A tyrosine, lying near a phenylalanine and an aspartate, marks the site addressed here on a TY-Chap N-terminal domain-containing protein from Nocardia. The binder is an 80-residue minibinder. All structures and binding effects are computational predictions, with no experimental measurement behind them.

Target sequence: MTDWDRFEAGLAEELAMLPAGALVTIDTKAPDTEPGFAQFAQFEGKVLAELGAYADLDRDVGLNAPGAPLVLATGWHPPDQSDRDNWWVELPWPITSAIYRELAAMVVIGLRDAFHVSGPARLVYRAWNSKAGNRPFDLPLLGIEKL

Starting binder: PSDLEVEILRSKSAFWPDPDGDDDDPGRAILYEVRARVDGRERRARVPVPRPDGDRARVPEPSADDLAEIRRILAERLRR

Each trial modifies the reference, meaning the best design so far, and is compared with it. Only an improvement is carried forward.

The first trial examines Lys12Arg, in the binder's first strand, where lysine forms a salt bridge with target Asp27 and lies against Phe37 and Tyr54. Predicted binding is enhanced, and this becomes the reference. Arginine keeps those contacts and adds hydrogen bonds to target Gln39 and Tyr54, probably because its guanidinium group can reach several partners at once.

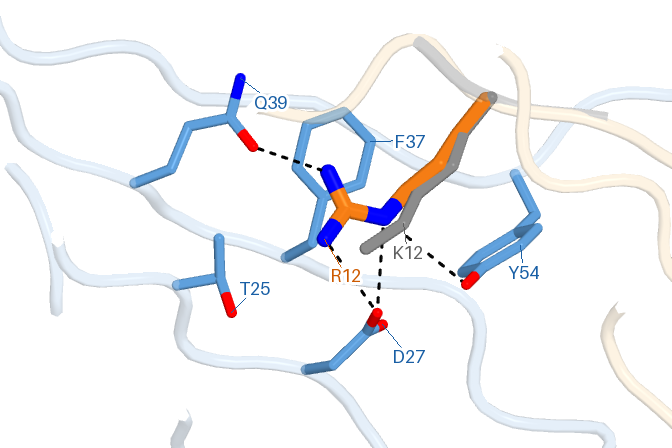
Lys12Arg near target Asp27, Phe37, Gln39 and Tyr54, with the old side chain gray, the new one orange and target residues blue. Only one of the repeated predictions is pictured each time, with dashes for its possible hydrogen bonds; the description keeps to bonds found in a majority of the models.

Arg12Ser replaces that newly placed arginine. Should it be made, recognition of the target is expected to deteriorate. Serine still touches the target's aromatic pair but loses the salt bridge and hydrogen bonds, suggesting that length and charge matter here.

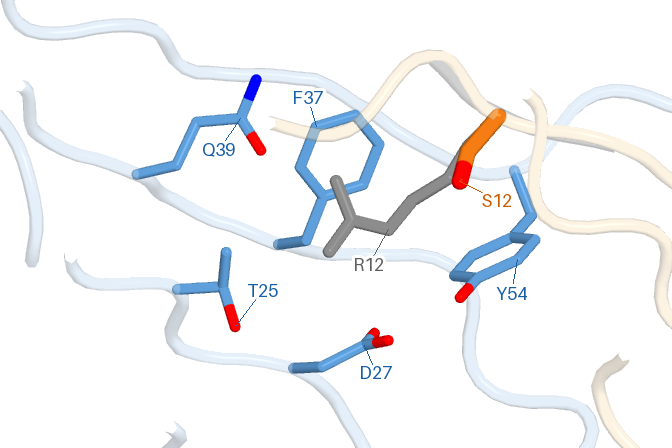
Arg12Ser near target Asp27, Phe37, Gln39 and Tyr54.

As for Pro60Ala, in a binder loop that grazes target Leu57 and Asp58, the variant is predicted to bind about as tightly as the reference. Alanine still brushes Leu57, and so peripheral a contact probably contributes little.

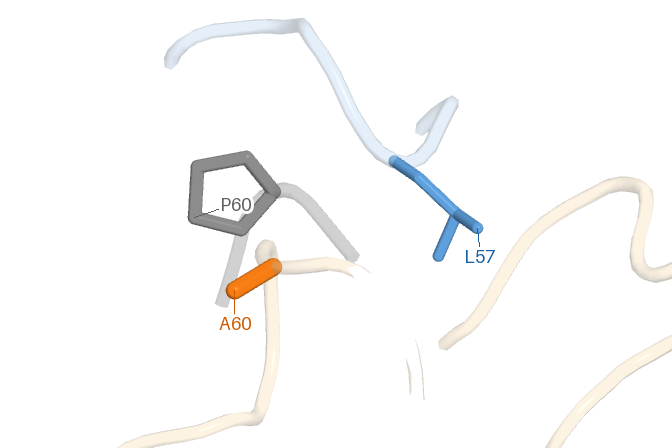
Pro60Ala beside target Leu57.

Arg46Gln alters a third-strand residue that pairs with target Asp27, hydrogen-bonds to Thr28 and Tyr54, and touches Ala30. It is likely detrimental to binding. Glutamine retains only the hydrogen bond to Tyr54, apparently lacking the reach and charge to serve the rest.

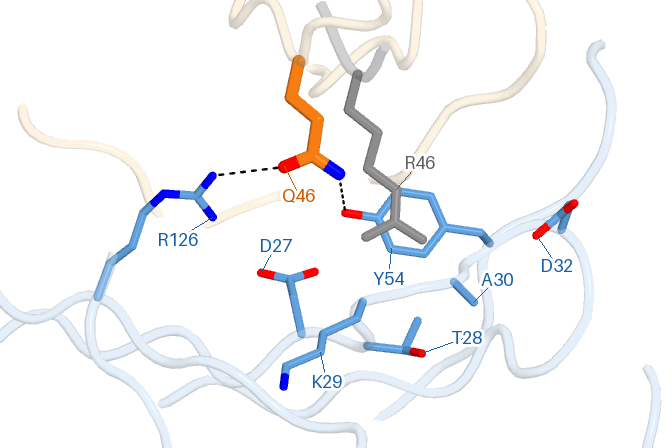
Arg46Gln near target Asp27, Thr28, Ala30 and Tyr54.

Here Ala14Leu is examined, at a first-strand position in marginal contact with target Gln39. Modelled binding is diminished. Leucine reaches target Phe37, but binder Arg12 loses its hydrogen bond to Gln39, so the added bulk may disturb its neighbor.

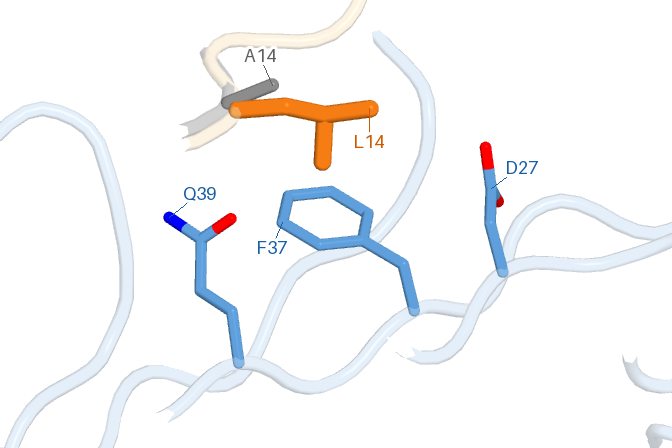
Ala14Leu near target Asp27, Phe37 and Gln39.

Leu31Lys changes a second-strand residue at the fringe of target Asp27 and Tyr54. Should it be made, predicted recognition continues essentially unaltered. Lysine gains a salt bridge to Asp27, while binder Arg12 loses its bond to Tyr54 and binder Arg28 its pairing with target Asp85. Gains and losses may cancel.

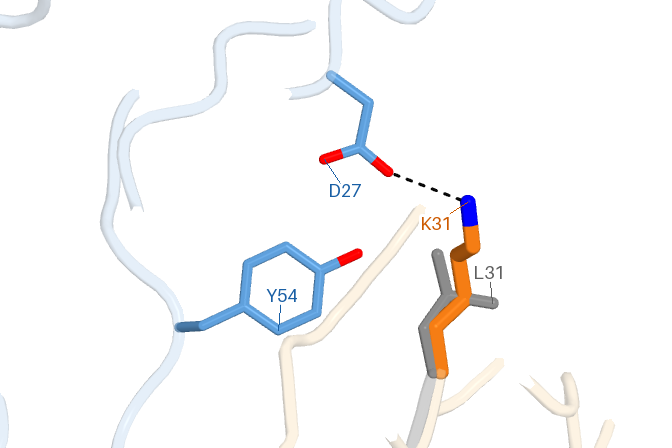
Leu31Lys beside target Asp27 and Tyr54.

The next trial combines Ser11Ala, Arg12Tyr and Arg28Phe. Binder Ser11 makes a backbone hydrogen bond with target Ala55, Arg12 engages the Asp27 site, and Arg28 pairs with target Glu50 and Asp85. The variant is predicted to bind more loosely. The backbone bond survives, but tyrosine offers Asp27 only a hydrogen bond and phenylalanine finds no steady partner. Lost charge pairing is a plausible cause, though this trial cannot apportion it.

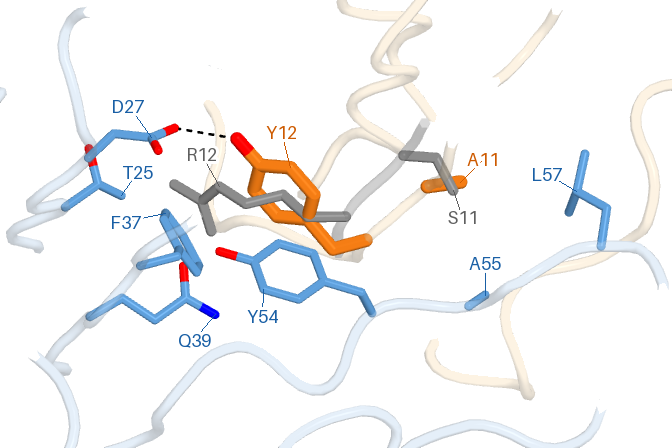
Arg12Tyr and Ser11Ala near target Asp27, Phe37, Tyr54 and Ala55.

Phe15Arg replaces a first-strand ring nestled among target Leu23, Gln39, Phe40, Ala41, Leu48, Glu50 and Trp128. It is likely to be severely detrimental to binding. The variant cannot be placed reliably on the target, presumably because this largely nonpolar pocket accommodates a charge poorly.

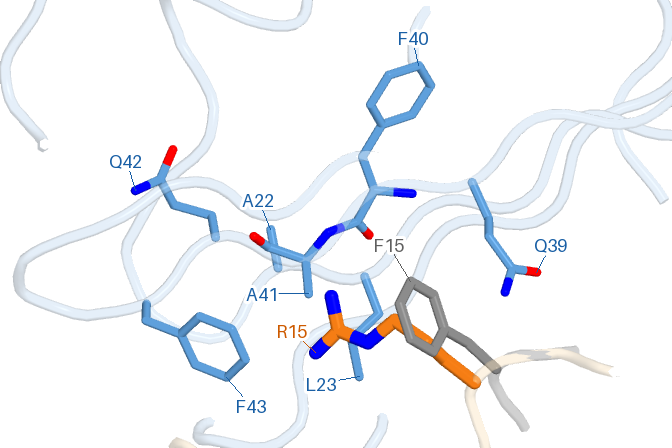
Phe15Arg, with the variant laid onto the earlier design's pose, near target Leu23, Gln39, Phe40 and Ala41.

Here Ser11Ala is examined alone, at the position whose backbone bonds to target Ala55. Computed binding is enhanced, and the variant becomes the reference. That bond is unchanged, so local contacts do not explain the gain, although binder Arg51, Asp55 and Arg56 make new contacts around target Gln81 and Asp85. The earlier triple variant therefore probably suffered from one or both arginine replacements.

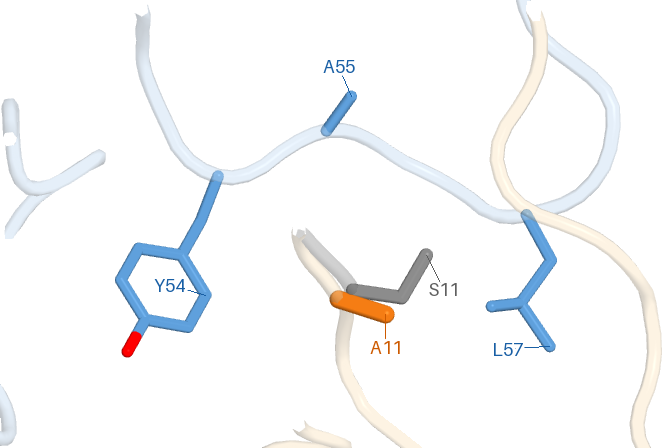
Ser11Ala near target Tyr54, Ala55 and Leu57.

Pro62Ser changes a loop residue that only skims target Leu57. Should it be made, recognition is predicted to deteriorate. Serine holds no steady contact, and binder Tyr32 and Arg28 lose target Leu57 and Asp85, respectively. Proline's rigidity may help to position this part of the binder.

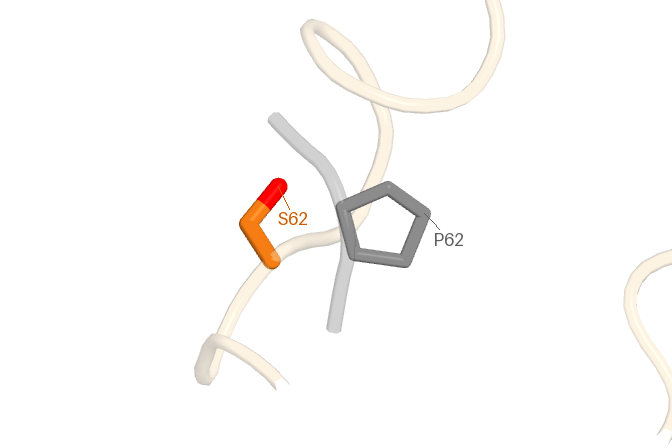
Pro62Ser, with the old binder laid onto the new pose and no target residue close enough to be drawn.

Regarding Ser13Tyr, where the first-strand serine hydrogen-bonds to target Asp85 and, through the backbone, to Asn86, predicted binding roughly matches the reference. Tyrosine gives up the bond to Asp85 but rests against it and preserves the Asn86 link, suggesting some tolerance for size.

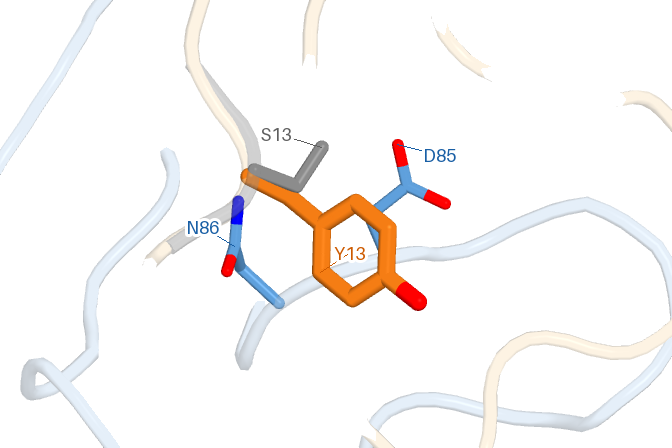
Ser13Tyr beside target Asp85 and Asn86.

Ala11Pro, Arg12Lys and Arg46Leu together alter the binder's backbone link to target Ala55, its salt bridge to Asp27 and its contacts with Thr28, Ala30 and Tyr54. The set is likely to be strongly detrimental to binding. Proline, which has no amide hydrogen, loses the Ala55 bond and touches Leu57 instead. Lysine keeps Asp27 but not Gln39, and leucine retains only Tyr54. Any of these may contribute.

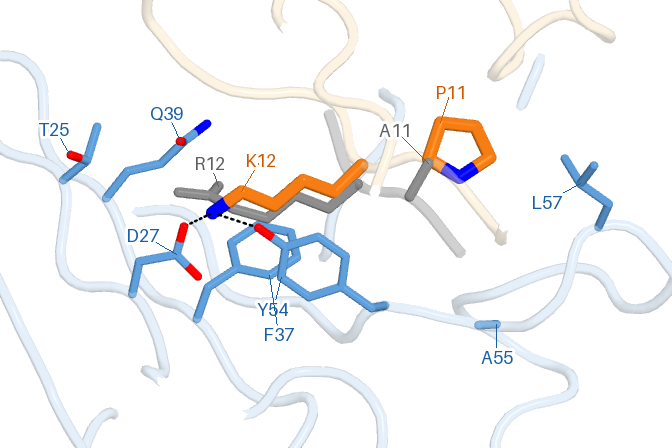
Arg12Lys and Ala11Pro near target Asp27, Gln39, Tyr54, Ala55 and Leu57.

Here Arg12Gln is examined, again at the residue spanning target Asp27, Phe37, Gln39 and Tyr54. Predicted binding is greatly diminished. Glutamine lies against both rings and hydrogen-bonds to Tyr54, yet engages neither Asp27 nor Gln39. As with serine, a neutral polar group seems a poor stand-in for the cation.

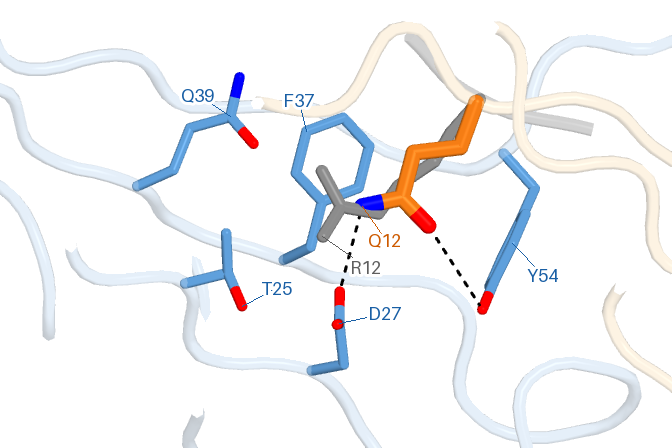
Arg12Gln near target Asp27, Phe37, Gln39 and Tyr54.

Arg12Pro, Leu31Gly and Arg58Glu involve the same arginine, the leucine bordering target Asp27 and Tyr54, and a loop arginine contacting target Asp58 and Arg59. Should all be made, recognition is expected to deteriorate sharply. No dependable binding arrangement emerges. Proline and glycine may destabilize their strands, and two positive charges are lost, but the effects cannot be separated.

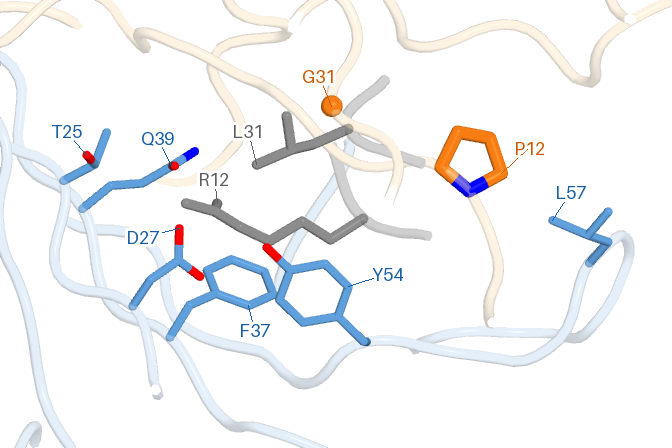
Arg12Pro and Leu31Gly, with the variant laid onto the earlier design's pose, near target Asp27, Phe37, Gln39 and Tyr54.

As for Arg12Asn, Arg46Phe and Glu61Val, which replace both arginines flanking target Tyr54 and a loop glutamate resting on target Leu57, the variant is predicted to bind far more loosely. Asparagine and phenylalanine still touch Tyr54, but the polar bonds at both positions vanish, and valine has no lasting contact. This agrees with the single substitutions of those arginines, without isolating a cause.

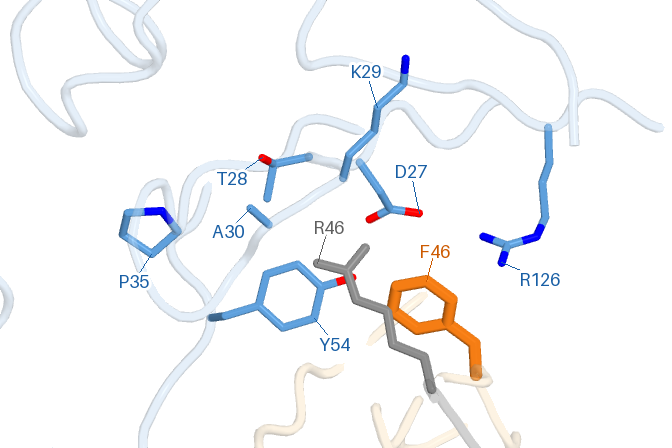
Arg46Phe near target Asp27, Thr28, Ala30 and Tyr54.

Gly21Pro, Asp23Glu and Glu33Gln are introduced together. In the binder, loop Gly21 has no steady partner, nearby Asp23 touches target Lys131, and second-strand Glu33 lies at the edge of target Ala30, Pro31 and Tyr54. The set is likely beneficial for binding and is retained. Pro21 and Glu23 each make a backbone hydrogen bond with target Lys131, while Gln33 settles against target Pro31. A stiffer loop and less negative charge near an acidic surface may help, but no single substitution can be credited.

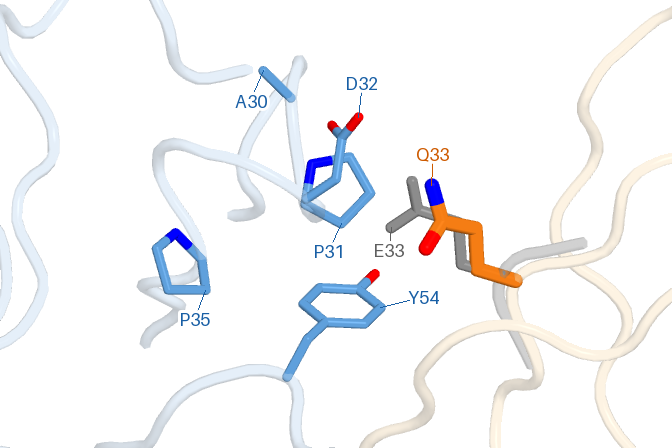
Glu33Gln near target Ala30, Pro31, Asp32 and Tyr54.

This last reference is the best design overall. It carries Ser11Ala, Lys12Arg, Gly21Pro, Asp23Glu and Glu33Gln, and is predicted to bind far better than the starting design, with a confidently modelled interface.

Final binder: PSDLEVEILRARSAFWPDPDPDEDDPGRAILYQVRARVDGRERRARVPVPRPDGDRARVPEPSADDLAEIRRILAERLRR

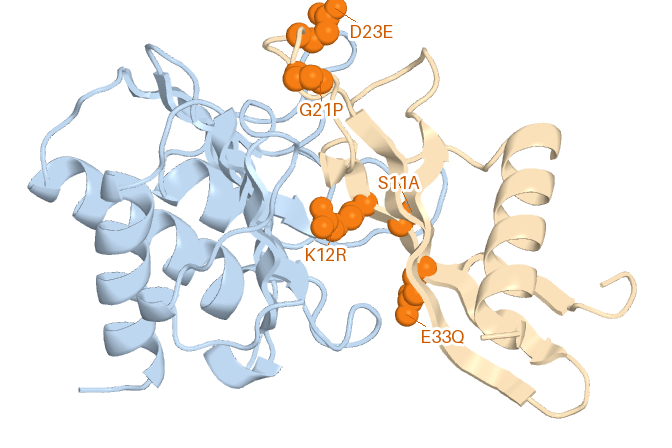
The final complex, with the target pale blue, the binder pale orange and side chains that differ from the start as orange spheres.

For this target, the predictions favor arginine at binder positions 12 and 46, where long cationic side chains can lie along target Tyr54 and reach the polar groups around Asp27. They favor phenylalanine at 15, in the pocket of target Leu23, Ala41 and Trp128, and alanine at 11, with its backbone free to bond to target Ala55. Binder Arg28, facing target Glu50 and Asp85, also appears worth keeping, although it is never changed alone. Pro21, Glu23 and Gln33 are favored as a group, and positions 13, 31 and 60 tolerate the replacements tried. The predictions argue against neutral residues at 12 or 46, a positive charge at 15, added bulk at 14, loss of Pro62 and, less certainly, proline within the first strand.